# Mutations in a minibinder against Cgl2188

The target was the NlpC/P60 domain of the probable endopeptidase Cgl2188 from *Corynebacterium glutamicum*.

Target sequence: ASTGQAIVDAARTKIGSPYGWGATGPNAFDCSGLTSWAYSQVGKSIPRTSQAQAAQGTPVAYSDLQAGDIVAFYSGATHVGIYSGHGTVIHALNSSTPLSEHSLDYMPFHSAVRF

Starting binder sequence: QYPDDYDEEGYITKAVMERFEEAAREFAKKYNFTYIFSPSPEGGAVVILKNGKAVLYVRQLSARTIEIAPKNEEGKRIRDALRKVMEKYGFVLQ

A model of the two together, with the target as the first chain:
């Protein structure tokens, strides 16, 4: 499997986990805690915060998204998730929502990056 | 005024984030909307929904300042009502 698919596979193992403010796993996650944790599972280090991730990765056009890319949402890039490869993102949304997979169109797309 | 808008690392506190969601929840209940809340230490965001469709987006620009972006004509009509509720909870429109 590609590195991107391995990142997706790692994130999928955490669907159903609780959201945790400031958490980076393995038992609870905030949005960028999940992305950073999933990347660490394949030996990659990425910035801790959503805005830093969106700023420091290599930009990816919407039409060029591949499994494992980081998608940032909202005009301030305040939320991030991992692109599944097939029109969805795996992400840690909020304390009322266990980690889950939603359509890419669930929240307003801002940008995407690849590490 | 909350005495701890920011933590020691300069991030918006959980208490501010909870207050931000509480304002959104009050608005949604009062005007018969639903909402999606996305907390973030760098500033939270809310989507206000009617029948599953986005009508307004709200995001924090700081612990106390917000941006409101209508997504349709209904969103434009209710923007001031949302602003007033947010102001009740201590948030100020940019």
């Amino acid at each position: 499997a590609s590195t991107g698919q391995a990142i997706v596979d790692a994130a999928r193992t955490k669907i159903g986990s609780p959201y945790g403010w400031g958490a980076t796993g393995p038992n609870a996650f905030d949005c960028s805690g999940l992305t950073s944790w999933a990347y660490s599972q394949v030996g990659k280090s990425i910035p801790r915060t959503s805005q830093a991730q969106a700023a420091q990765g290599t930009p990816v056009a919407y039409s060029d998204l591949q499994a494992g890319d980081i998608v940032a949402f909202y005009s301030g890039a305040t939320h991030v998730g991992i692109y599944s490869g097939h029109g969805t993102v795996i992400h840690a949304l909020n304390s009322s929502t266990p980690l889950s997979e939603h359509s890419l169109d669930y929240m307003p797309f801002h940008s995407a990056v690849r590490f | 005024q909350y005495p701890d808008d920011y933590d020691e690392e300069g991030y918006i506190t959980k208490a501010v984030m909870e207050r931000f969601e509480e304002a959104a929840r009050e608005f949604a209940k009062k005007y018969n909307f639903t909402y999606i809340f996305s907390p973030s230490p760098e500033g939270g965001a809310v989507v206000i929904l009617k029948n599953g469709k986005a009508v307004l987006y709200v995001r924090q620009l700081s612990a106390r300042t917000i941006e409101i972006a209508p997504k349709n004509e209904e969103g434009k009509r209710i923007r001031d009502a949302l602003r007033k509720v947010m102001e009740k909870y201590g948030f100020v429109l940019q």

All structures and outcomes were computed rather than measured, and real binding may differ.

## S38V

The predicted affinity of the S38V mutant came out ahead of the starting design's. Serine, on the binder's first strand, had touched target Y74 and H79; valine also reached T78 and L93, suggesting that a branched, nonpolar group filled this site better. The mutant became the current lead.

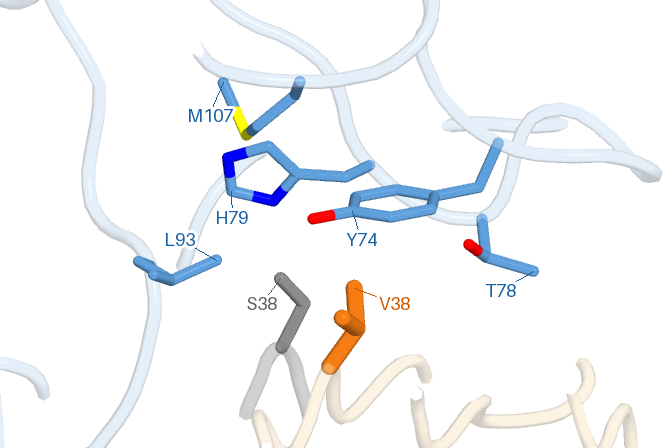
S38V beside target Y74, T78, H79 and L93, with the old side chain gray, the new one orange and target residues blue. Throughout, dashed lines are the polar contacts of just the one model drawn; the description keeps to bonds found in a majority of the models.

## P39W

With P39W, the binder was predicted to grip the target far less well. The loop proline had rested against target Y19, W21 and N94, whereas the mutant could not be placed reliably. Proline's compact, rigid ring may have suited this surface, and it was retained.

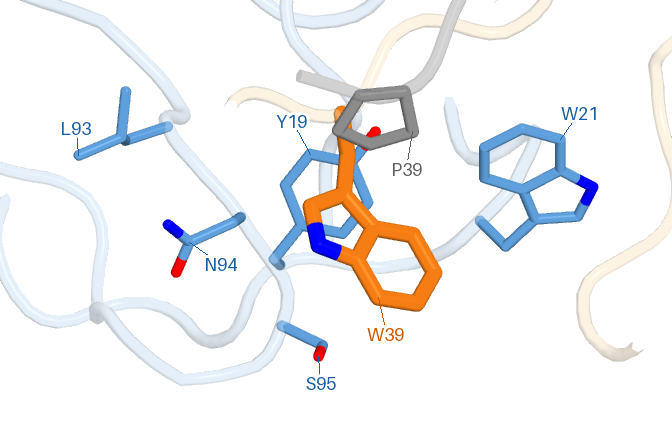
P39W beside target Y19, W21 and N94.

## V38P and E87R

Against the current lead, modelled binding of the V38P/E87R mutant was far inferior. No dependable pose emerged. Binder V38 had been in the interface, while E87, on the second helix, had no consistent contact. Proline, lacking a backbone NH, plausibly disturbed the strand, although neither mutation was tested alone.

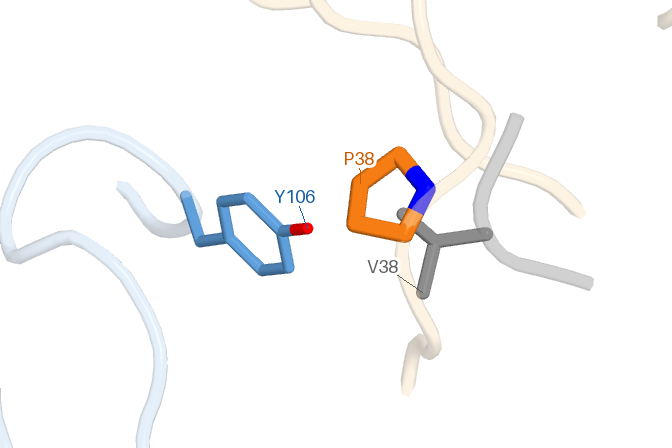
V38P with target Y106, the old binder superimposed on the new pose.

## P39S

The computed affinity of P39S fell far behind the current lead's. Its placement was uncertain, leaving no clear counterpart to proline's packing against target Y19, W21 and N94. Since small and large replacements both fared badly, the ring itself probably mattered.

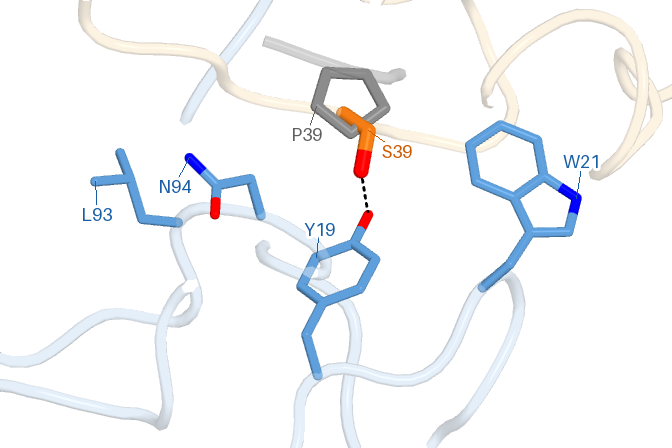
P39S beside target Y19, W21 and N94.

## Y11S

With Y11S, the binder was expected to hold the target less tightly, and the mutation was dropped. The loop tyrosine had lain against target T49, and the mutant had no reliable pose. Serine was perhaps too short to supply that contact.

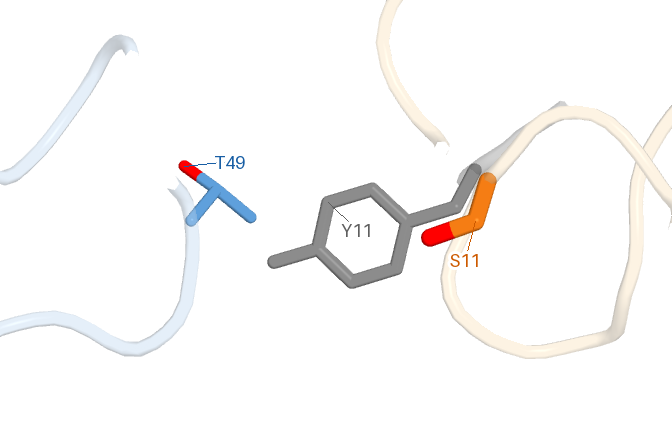
Y11S beside target T49.

## M17A and F37H

Predicted binding of the M17A/F37H mutant was far superior, making it the current lead. Binder position 17, on the first helix, still touched target W21, and position 37, on the first strand, kept its backbone hydrogen bond to target N94. Binder E42 gained a hydrogen bond to the backbone of target Q51. These modest changes neither explained so large a gain nor separated the two mutations.

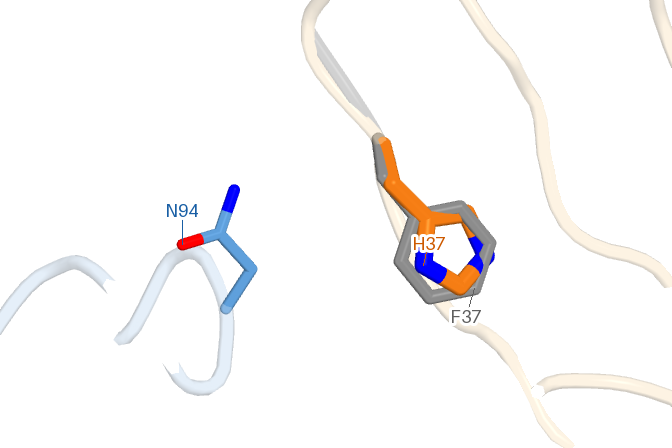
F37H beside target N94.

## E42H

The modelled affinity of E42H came out behind the current lead's. Like glutamate, histidine in this loop packed against and hydrogen-bonded to target T49 and Q51, although its bond to Q51 no longer involved the backbone. Binder P41 lost contact with target W21, suggesting a less favorable seating of the loop.

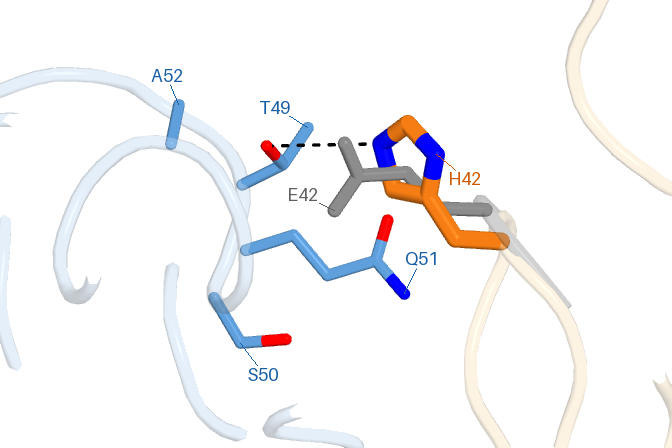
E42H beside target T49, S50 and Q51.

## K14W and I36N

With K14W and I36N, the predicted grip was far weaker than the current lead's. On the first helix, tryptophan touched target W21 as lysine had. On the first strand, isoleucine had only grazed target L93 and N94, whereas asparagine hydrogen-bonded to N94. Binder E42 lost its bond to the backbone of target Q51, but the contacts did not single out either mutation.

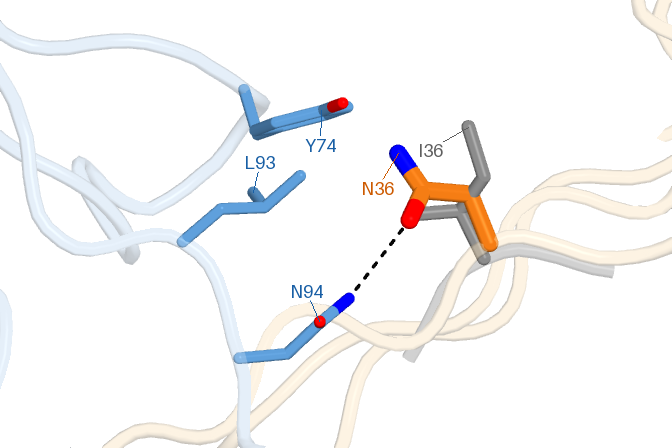
I36N beside target Y74, L93 and N94.

## V38L and R59Q

Computed binding of the V38L/R59Q mutant was inferior to the current lead's. Leucine retained target Y74 but lost H79 and L93, perhaps fitting less well than the shorter valine. On the third strand, arginine had lain against target S75 and G76, while glutamine merely brushed G76 and T78. New hydrogen bonds from binder S40 and G43 to target Q51 apparently did not compensate.

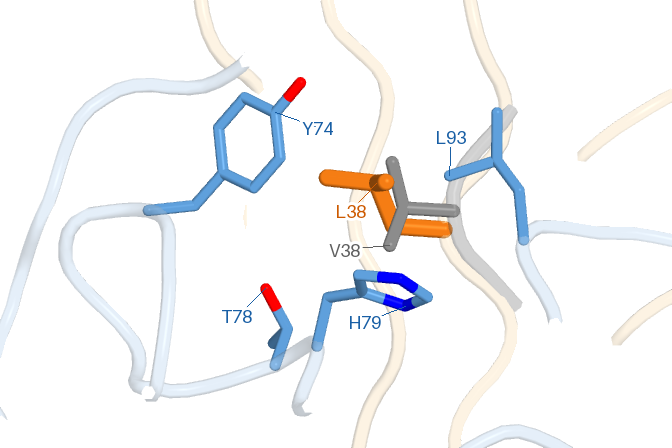
V38L beside target Y74, H79 and L93.

## A17F and H37N

The predicted affinity of A17F/H37N came out about even with the current lead's, and neither mutation was kept. Phenylalanine preserved the contact with target W21, and asparagine the backbone hydrogen bond to target N94. Both binder positions seemed to allow some variety, although opposing effects could have cancelled.

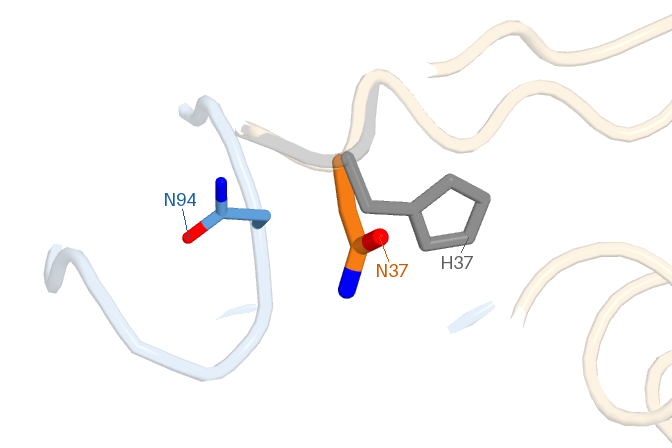
H37N beside target N94.

## K14E

With K14E, the binder was expected to grip about equally well, and lysine stayed. Glutamate still lay against target W21, and binder E42 gained a hydrogen bond to target S50. Tolerance of the reversal suggested that the sign of this charge mattered little.

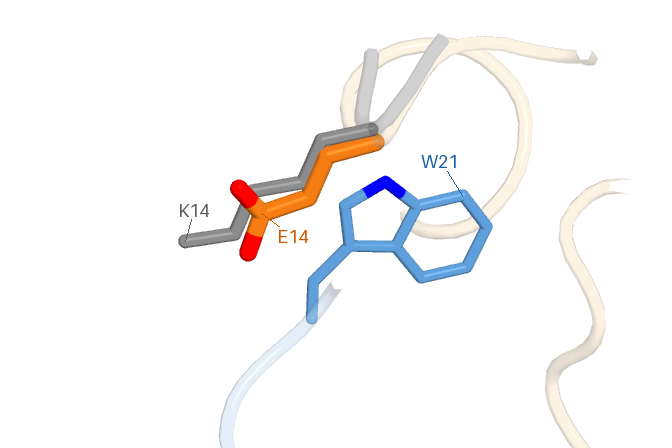
K14E beside target W21.

## K14W

Modelled binding with K14W alone was far inferior to the current lead's. Contact with target W21 persisted and packing was added elsewhere, so the contacts did not explain the decline. A bulky, rigid ring may have fitted less readily than flexible lysine or glutamate. This mutation could have accounted for the earlier K14W/I36N result.

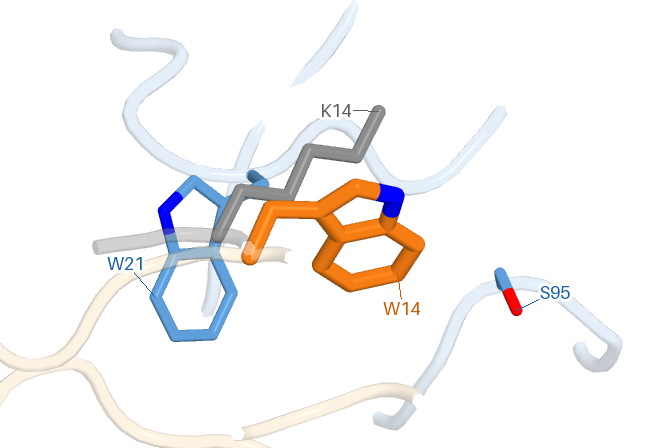
K14W beside target W21 and S95.

## P41R and E42Y

The computed affinity of P41R/E42Y trailed the current lead's. Arginine kept proline's contact with target W21 but placed a positive charge near target R48. Tyrosine touched target T49 and Q51 without glutamate's hydrogen bonds. Repulsion, lost bonding or both may have penalized this loop.

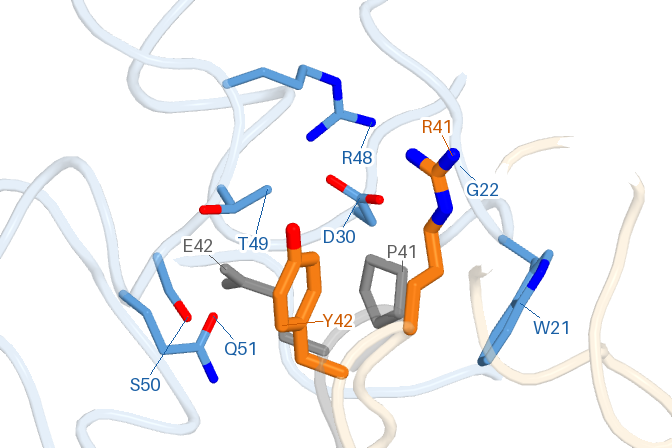
P41R and E42Y beside target W21, R48, T49 and Q51.

## P41I

With P41I, the binder was predicted to grip far better, and this mutant became the current lead. Proline had packed only against target W21, whereas isoleucine also reached R48 and T49. Its uncharged, branched side chain probably covered more surface without repelling the arginine. Binder Y57 also gained a hydrogen bond to target T78.

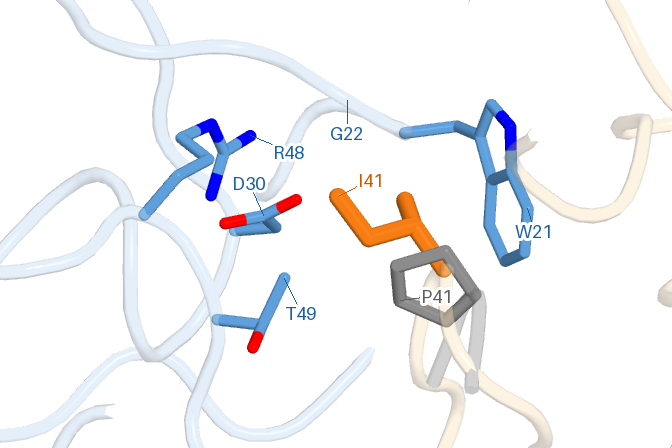
P41I beside target W21, R48 and T49.

## R59Q

Set against the new current lead, R59Q had far inferior predicted binding. Arginine had packed against target G76 and T78; glutamine kept T78 and hydrogen-bonded to it. However, binder I41 lost target R48 and T49, and binder Y57 lost its bond to the backbone of target S75. The longer arginine may have helped seat the wider interface.

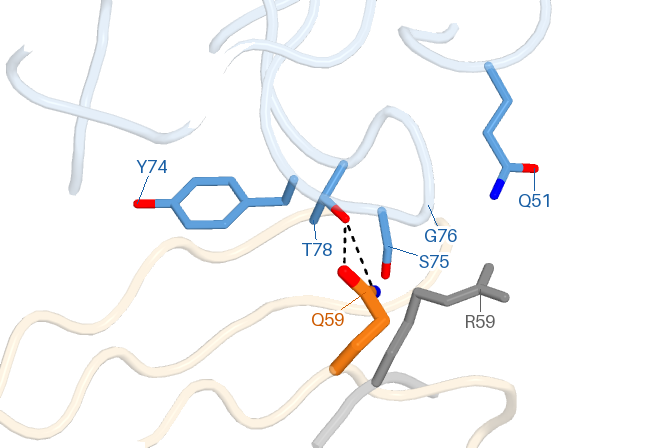
R59Q beside target S75, G76 and T78.

## V38S and I41D

The modelled affinity of V38S/I41D fell far behind the current lead's. No trustworthy pose remained. Valine had contacted target Y74, H79 and L93, and isoleucine target W21, R48 and T49. Small polar replacements probably sacrificed nonpolar packing, although their separate shares were unresolved.

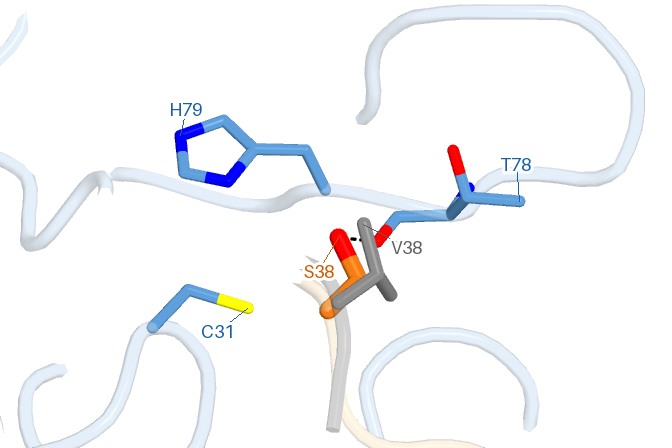
V38S with target C31, T78 and H79, the old binder superimposed on the new pose.

## P39W and E67L

With P39W and E67L, the expected grip was far weaker, and both were discarded. Tryptophan kept proline's partners, added target S95, and formed backbone hydrogen bonds to target Y19 and L93. On the fourth strand, leucine lost glutamate's marginal contact with target S75. Binder V38 lost target L93 and binder I41 lost target R48, so the added contacts may have come at their neighbors' expense, consistent with the poor result for P39W alone.

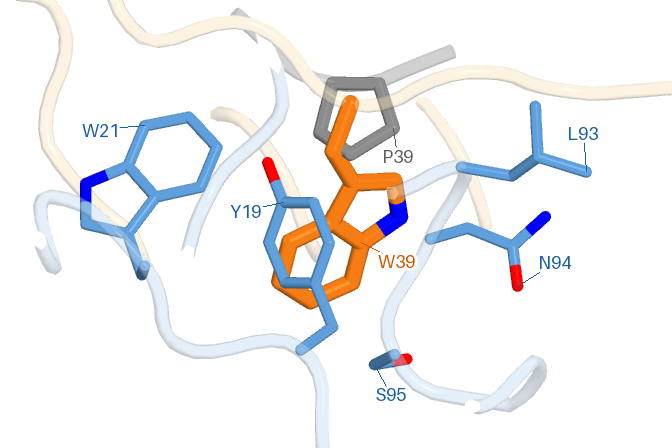
P39W beside target Y19, W21, L93, N94 and S95.

## The final design and the target's preferences

The best design carried S38V, M17A, F37H and P41I. Its interface was confidently modelled, and its predicted binding was far better than the starting design's.

Final binder sequence: QYPDDYDEEGYITKAVAERFEEAAREFAKKYNFTYIHVPSIEGGAVVILKNGKAVLYVRQLSARTIEIAPKNEEGKRIRDALRKVMEKYGFVLQ

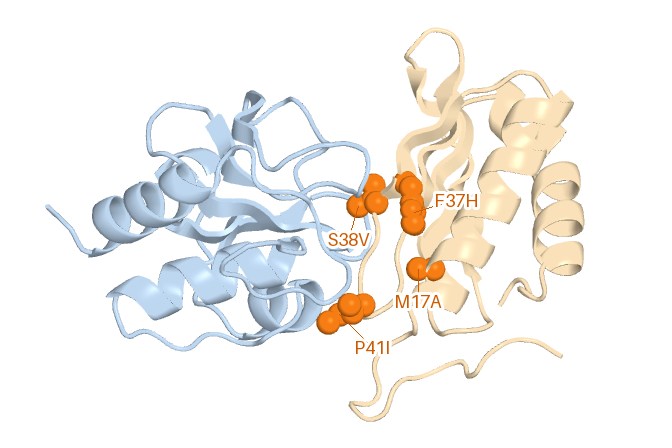
The final complex, with the target pale blue, the binder pale orange and side chains differing from the start as orange spheres.

The predictions favored a compact, nonpolar center on the binder: valine at 38 against target Y74, H79 and L93, proline at 39 against target Y19, W21 and N94, and isoleucine at 41 across target W21, R48 and T49. Around it, they preferred tyrosine at 11 against target T49, hydrogen-bonding glutamate at 42 beside target T49 and Q51, and a long arginine at 59 along target G76 and T78. Binder V47 and Y57 both contacted target Y74 but were never varied.

Binder position 14 accepted a flexible side chain of either charge. At 17 and 37, alanine with histidine and phenylalanine with asparagine fared alike, each pair placing a polar residue where the backbone bonded to target N94. The predictions disfavored replacing binder P39, shortening Y11 to serine or R59 to glutamine, and introducing tryptophan at 14 or histidine at 42. Paired mutations also argued, less directly, against proline or leucine at 38, charge at 41 and tyrosine at 42.